Side-chain changes in a nanobody against a Planctomycetia membrane-associated protein

The surface covered by this nanobody was formed by two helical stretches, a short piece of strand and the C-terminal end of its target, a membrane-associated protein from Planctomycetia. It mixed nonpolar side chains with small polar ones and several glutamates. Every structure and outcome described here came from computational prediction, and none was measured.

Target sequence: MRNEKVELTKVIVVTETQLEDEMLTHFKSLGIKGFTCMSCWGQGHHQVYDEPFIGHSQTRIEIVTTEAIADEIVDYCRQDAYENRAVSAYFELVQVRDPERFV

Starting nanobody: EVQLLESGGGEVQPGGSLRLSCAASGFTISDYYVSWYRQAPGKQREWVSTINNEGELYYAESVKGRFTISRDNAKNTLYLQMSSLRAEDTAVYYCATSTLYLTPRGRLETKWYWGQGTLVTVKP

The two are predicted to dock like this:
Amino acid sequence: MRNEKVELTKVIVVTETQLEDEMLTHFKSLGIKGFTCMSCWGQGHHQVYDEPFIGHSQTRIEIVTTEAIADEIVDYCRQDAYENRAVSAYFELVQVRDPERFV
Amino acid sequence: EVQLLESGGGEVQPGGSLRLSCAASGFTISDYYVSWYRQAPGKQREWVSTINNEGELYYAESVKGRFTISRDNAKNTLYLQMSSLRAEDTAVYYCATSTLYLTPRGRLETKWYWGQGTLVTVKP
Repeated sequence: MRNEKVELTKVIVVTETQLEDEMLTHFKSLGIKGFTCMSCWGQGHHQVYDEPFIGHSQTRIEIVTTEAIADEIVDYCRQDAYENRAVSAYFELVQVRDPERFV
Repeated sequence: EVQLLESGGGEVQPGGSLRLSCAASGFTISDYYVSWYRQAPGKQREWVSTINNEGELYYAESVKGRFTISRDNAKNTLYLQMSSLRAEDTAVYYCATSTLYLTPRGRLETKWYWGQGTLVTVKP
């Protein structure tokens, strides 16, 4: 028999790779149980475009957690210190059968 | 009921030191992530430091090397030792913790608990 599905929130942060470690330090302080990081590149509406061979790489960080913790993560990403940095964050609703792996 | 009561705020000269306390009741602080936050007038609340249930310590970059978080489990009290204080550290300081609960819709959610705050003023 399957466990019942429980709703959680997946928050996605796309950031300059140089900010990854300080962000993860804060996210861990919020009690997240885990995260996935992946290298990425892309184009945004407000980004200054660099050539791929000379530009900064970005990091995509995915965290499945509660909505309140995801909100704290997004608020952190919107802090004044990051106003001119390549940082964005957004949410997805997800369902899981093993919530203890995530919260 | 969960309560958090901060104390130890006051006025201090630049470069000075101050120790904040947060007396907790209604829960055992060593079982939870417990944190300090601060809010200067007209600014968003800013995370300062956290100690988790395993005793791991976390600091915001702006305070690293100057502030030390600790707890006394026998007194159920959280501390923030602040040194090398600067004008930009002026704020109301809050302690906070959080718990999980399951909503009737089947969502796991986090509830935050906050103290009323203690004012720290670093003189110009």

Residues are numbered sequentially along each chain, without an antibody numbering scheme. At the start, binder residues Tyr33, Trp47, Thr50 and Tyr58 gathered around target Ser29. The binder's third complementarity-determining loop, CDR3, reached from target Leu30 and Ile69 to the strand at Glu7 and the end of the chain at Val103. Each design was compared with the incumbent, the best design up to that point.

The first design put serine in place of Arg105 and arginine in place of Leu108, both in CDR3, and was predicted to bind much more strongly than the starting nanobody. Arg105 had only grazed target Glu7, and serine made no lasting contact. Leu108 had rested against target Val6 and Pro99, whereas arginine lay against Pro99 and Val103 and formed a salt bridge with Glu100. A backbone hydrogen bond between binder Gly106 and target Glu7 was lost. The new charge pair was a plausible source of the gain, although this comparison could not separate the mutations. Both were carried forward.

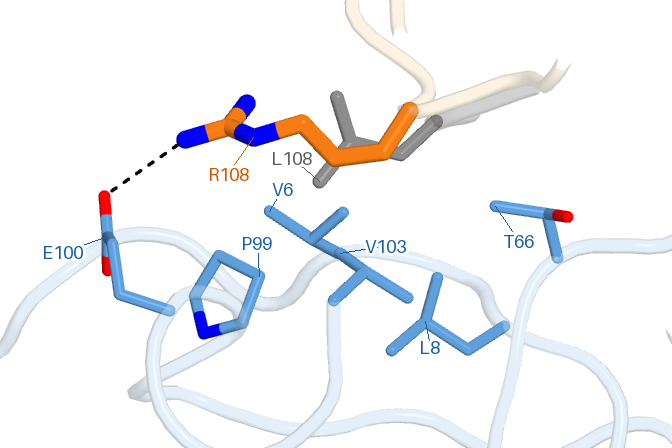
Arginine (orange) in place of Leu108 (gray), with target residues in blue, including Val6, Pro99, Glu100 and Val103. Each close-up shows one of several predicted models, with close polar atoms joined by dashes; the description keeps to bonds found in a majority of the models.

With threonine in place of Leu100, predicted binding was weaker than the incumbent's. This CDR3 leucine had packed against target Val103, while threonine only brushed target Thr66. The shorter, more polar side chain probably could not maintain the hydrophobic contact, and leucine stayed.

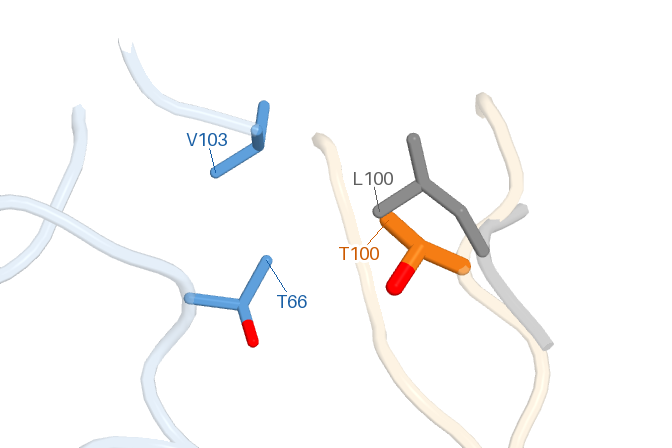
Threonine in place of Leu100, with target Thr66 and Val103.

The calculations indicated that threonine in place of Arg108 strongly disfavored complex formation. No reliable bound arrangement emerged. Threonine has neither the charge to pair with target Glu100 nor arginine's reach along Pro99 and Val103, which may explain the result. Arginine was retained.

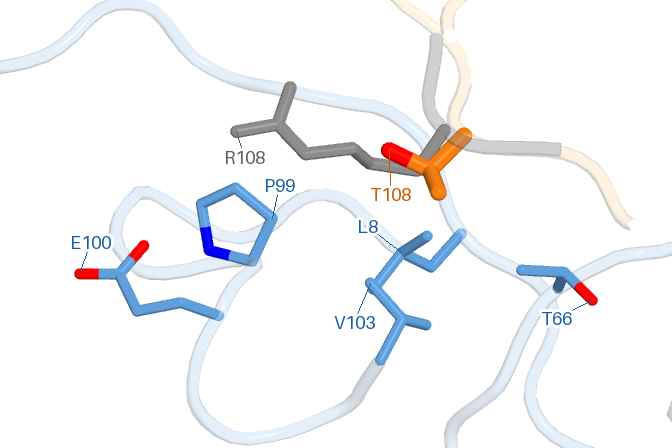
Threonine in place of Arg108, with target Pro99, Glu100 and Val103.

Introducing glutamine in place of Arg107 greatly impaired modelled binding. In the incumbent, this CDR3 arginine lay against Glu7 on the target's strand, but the variant could not be placed with confidence. Glutamine is long and polar yet neutral, suggesting that positive charge mattered beside this acidic residue. The mutation was dropped.

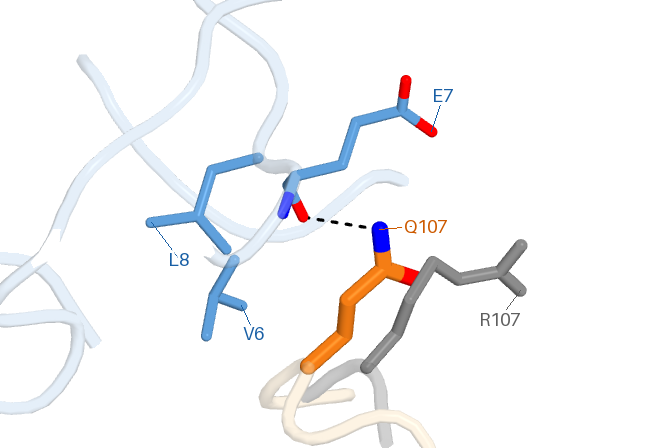
Glutamine in place of Arg107, with target Val6, Glu7 and Leu8.

The design with leucine in place of Thr110 was expected to bind far more weakly than the incumbent. This CDR3 threonine had hydrogen-bonded to target Thr66 and touched Ile69. Leucine removed the hydroxyl and added bulk, and either change could have left the binding geometry as uncertain as it was. Threonine remained.

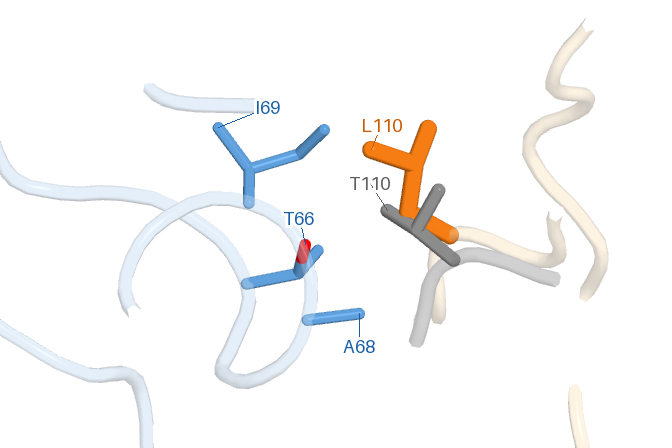
Leucine in place of Thr110, overlaid on the earlier design's pose, with target Thr66, Ala68 and Ile69.

Arginine in place of Tyr59, together with serine in place of Arg108, gave much weaker computed binding than the incumbent. Tyr59, in CDR2, had only skimmed target Thr25, whereas Arg108 had held the salt bridge to target Glu100. The variant had no dependable pose. Losing that bridge was a likely contributor, but the effects could not be separated, and neither mutation was kept.

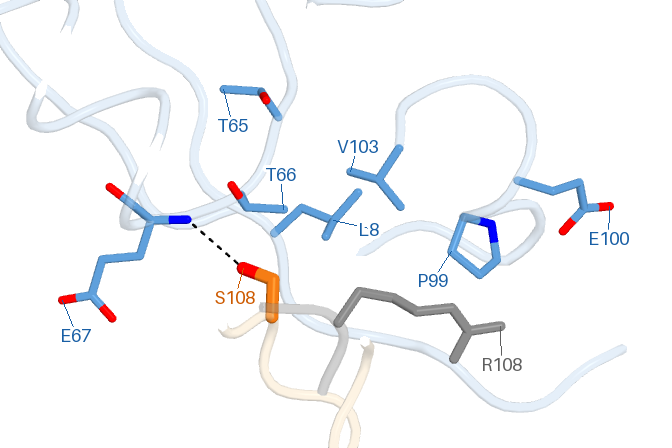
Serine in place of Arg108, with target residues including Thr66, Pro99, Glu100 and Val103.

In the calculations, threonine in place of Tyr58 weighed heavily against complex formation. The CDR2 tyrosine had lain across Thr25, Lys28 and Ser29 on a target helix. Threonine was presumably too small to cover that patch, and no convincing complex was obtained. The incumbent stood.

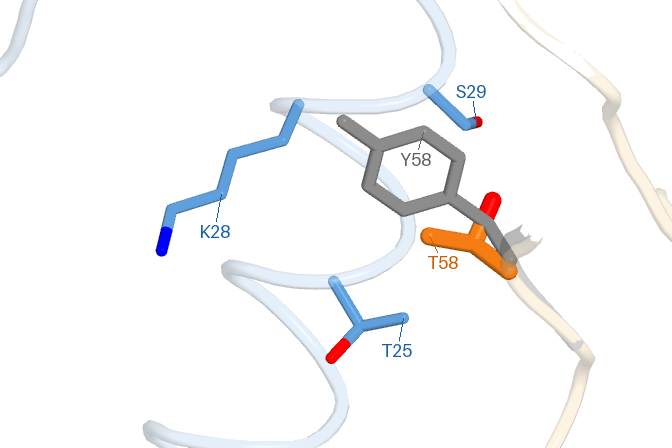
Threonine in place of Tyr58, overlaid on the earlier design's pose, with target Thr25, Lys28 and Ser29.

Tryptophan in place of Thr110 severely impaired predicted binding. The binder's position became uncertain, as it had with leucine. Both replacements were larger than threonine and lacked its hydroxyl, so the site beside target Thr66 and Ile69 appeared to suit a small hydrogen-bonding residue. This design was set aside.

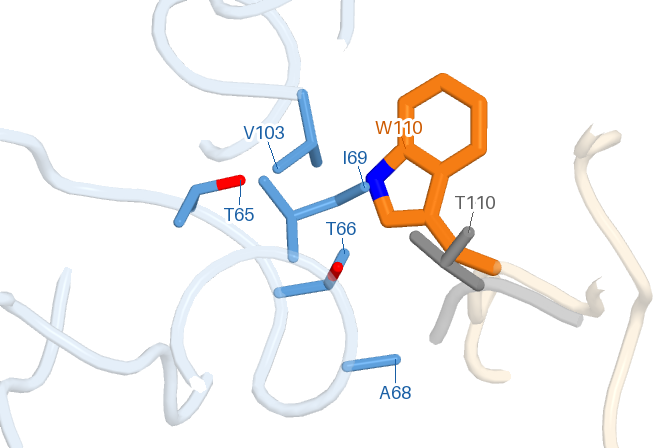
Tryptophan in place of Thr110, overlaid on the earlier design's pose, with target residues including Thr66, Ala68 and Ile69.

The design with serine in place of Glu109 was predicted to bind more weakly than the incumbent. This CDR3 glutamate had sat near the like charge of target Glu67, while serine made only glancing contact with target Thr66 and Ala68. Removing a repulsion would ordinarily help, so the contacts did not explain the result. Glutamate was kept.

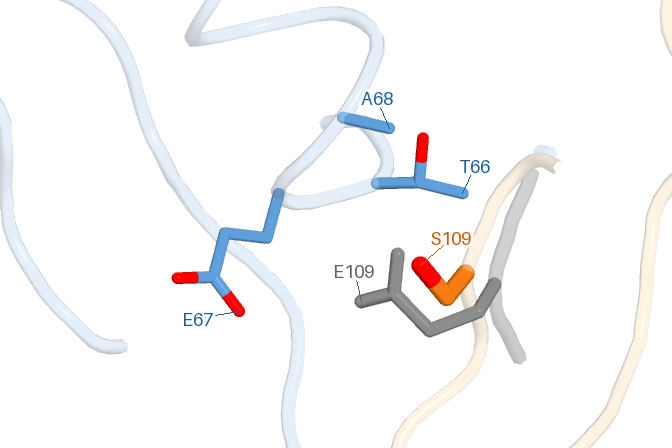
Serine in place of Glu109, with target Thr66, Glu67 and Ala68.

With leucine in place of Tyr58, modelled binding fell far below the incumbent's. No trustworthy pose was found, and the mutation was discarded. Hydrophobicity alone seemed insufficient over target Thr25, Lys28 and Ser29, perhaps because a branched side chain cannot supply the broad, flat face of a ring.

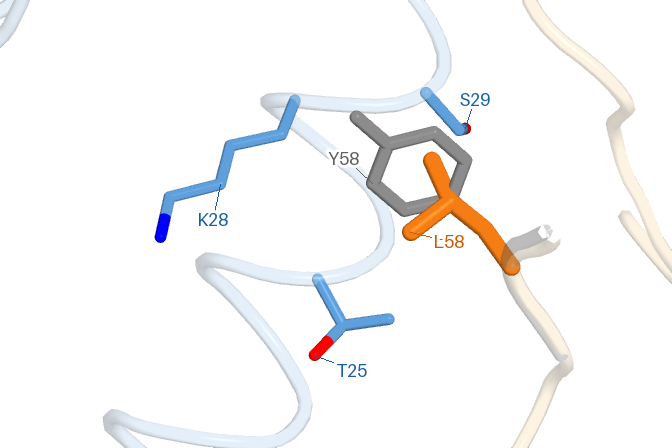
Leucine in place of Tyr58, overlaid on the earlier design's pose, with target Thr25, Lys28 and Ser29.

The calculations indicated that phenylalanine in place of Tyr58 favored complex formation. It covered the same target residues, Thr25, Lys28 and Ser29. Taken with the threonine and leucine results, this suggested that the aromatic ring mattered and the hydroxyl was dispensable, although the unchanged contacts did not reveal why removing it helped. This design became the incumbent.

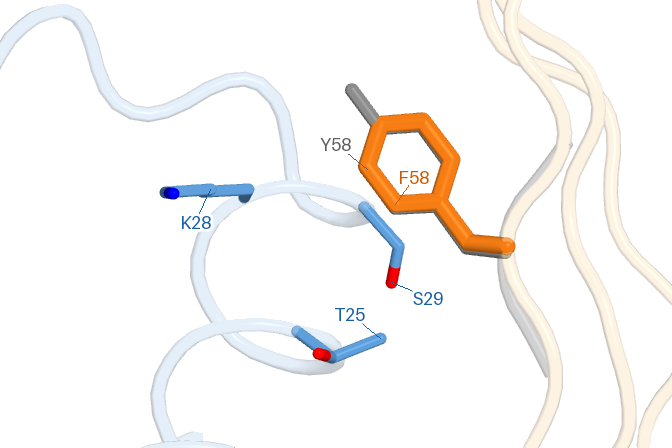
Phenylalanine in place of Tyr58, with target Thr25, Lys28 and Ser29.

Introduced into this binder, alanine in place of Arg108 impaired predicted binding. The salt bridge to target Glu100 and the packing against Pro99 and Val103 gave way to faint contacts with Val6, Leu8, Thr66 and Val103. Binder Trp112 gained contact with target Glu72, apparently too little to compensate. Arginine stayed.

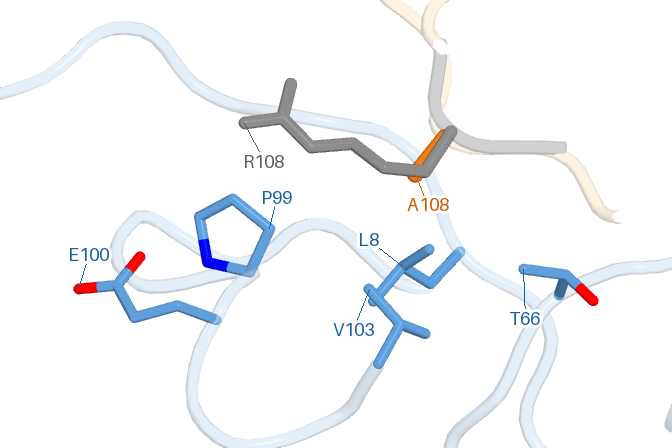
Alanine in place of Arg108, with target Leu8, Thr66, Pro99, Glu100 and Val103.

The design with glycine in place of Tyr33 was expected to bind much more weakly than the incumbent. This CDR1 tyrosine had covered target Ser29 and Gly31, where a helix runs into a loop. Glycine removed the side chain and may also have loosened the binder's backbone. The complex could not be modelled confidently, and tyrosine was retained.

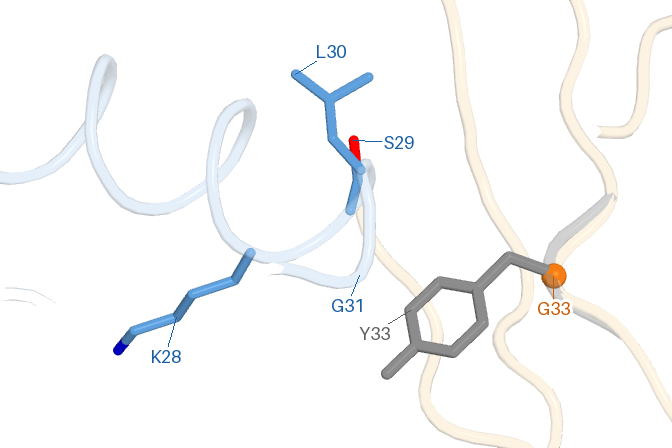
Glycine in place of Tyr33, overlaid on the earlier design's pose, with target Ser29, Leu30 and Gly31.

With phenylalanine in place of Ser98, predicted binding was tighter than the incumbent's. The CDR3 serine had made no persistent contact, whereas the ring reached target Leu30 and Ile69, probably burying nonpolar surface on both helices. Binder Tyr37 and Trp112 also gained packing against target Glu72. The mutation was carried forward.

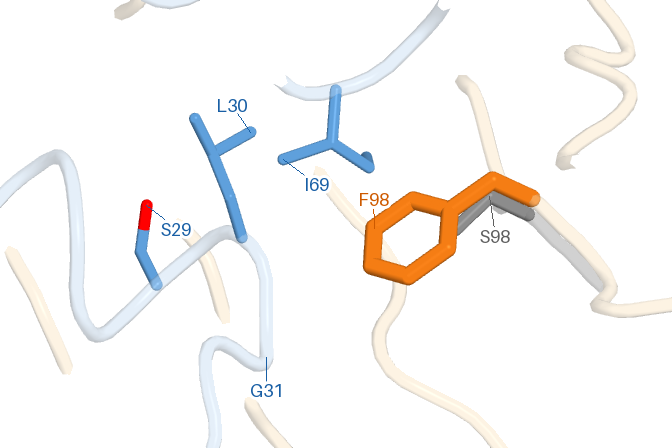
Phenylalanine in place of Ser98, with target residues including Leu30 and Ile69.

According to the calculations, leucine in place of Arg108, a return to the starting residue, strongly disfavored complex formation. Leucine still touched target Pro99 but lost Val103 and the salt bridge to Glu100. Elsewhere, binder Tyr37 lost its hydrogen bond and packing with target Glu72, and binder Gln44 lost its hydrogen bond to the backbone of target Asp75. Because binder Ser105 was still present, this comparison isolated the value of the arginine, which was kept.

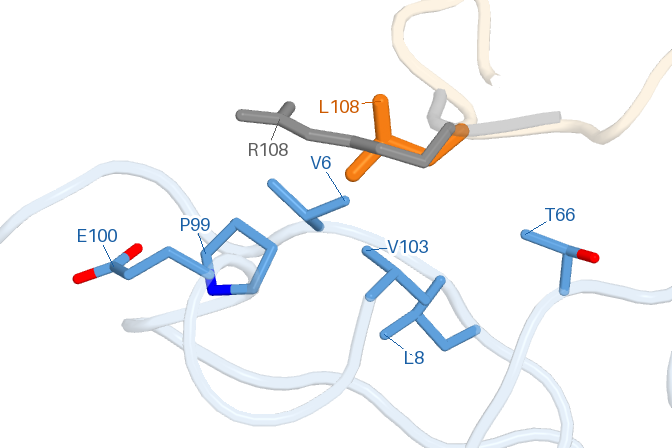
Leucine in place of Arg108, with target residues including Val6, Pro99, Glu100 and Val103.

Introducing glutamate in place of Tyr33 sharply impaired computed binding. The ring had rested on target Ser29, Leu30 and Gly31, and without it no well-defined pose emerged. A carboxylate would be costly to bury on this uncharged patch, but the similar outcome with glycine pointed to loss of the ring as the shared cause. The incumbent was unchanged.

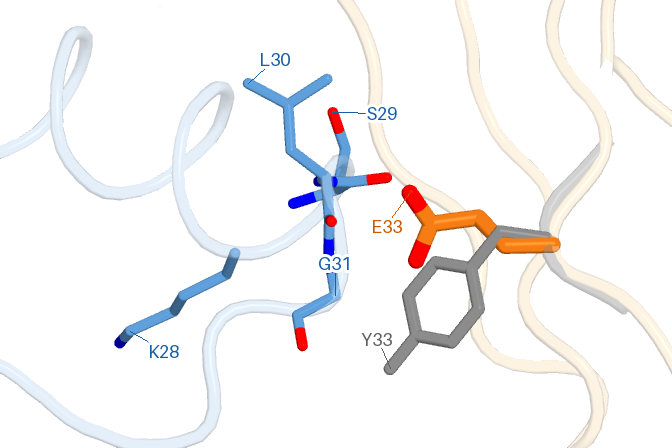
Glutamate in place of Tyr33, overlaid on the earlier design's pose, with target Ser29, Leu30 and Gly31.

The best design overall carried phenylalanine in place of both Tyr58 and Ser98, serine in place of Arg105 and arginine in place of Leu108. Its interface was modelled with confidence, and it was predicted to bind far better than the starting nanobody.

Final nanobody: EVQLLESGGGEVQPGGSLRLSCAASGFTISDYYVSWYRQAPGKQREWVSTINNEGELFYAESVKGRFTISRDNAKNTLYLQMSSLRAEDTAVYYCATFTLYLTPSGRRETKWYWGQGTLVTVKP

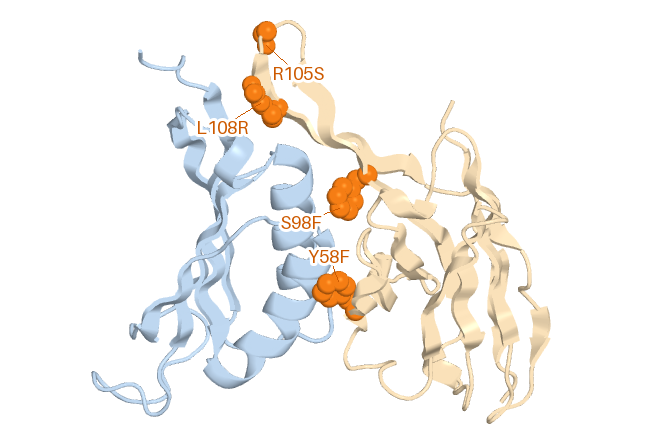
The whole final complex, with the target in pale blue, the binder in pale orange and the side chains that differ from the start as orange spheres.

Against this target, the predictions favored aromatic rings over the helices: binder Tyr33 on target Ser29 to Gly31, binder Phe58 on target Thr25, Lys28 and Ser29, and binder Phe98 on target Leu30 and Ile69. They favored long, positive side chains at binder positions 107 and 108, facing target Glu7 and Glu100 respectively. They also preferred the small, hydrogen-bonding binder Thr110 beside target Thr66, and the nonpolar binder Leu100 against target Val103. Binder Trp47 and Trp112 contributed further packing, but were never varied.

The predictions argued against nonaromatic replacements at binder positions 33 and 58, neutral ones at 107 and 108, bulk at 110 and a shorter polar residue at 100. They also preferred binder Glu109 to serine despite the nearby target Glu67, so an apparent charge conflict was not, by itself, enough reason to change a residue.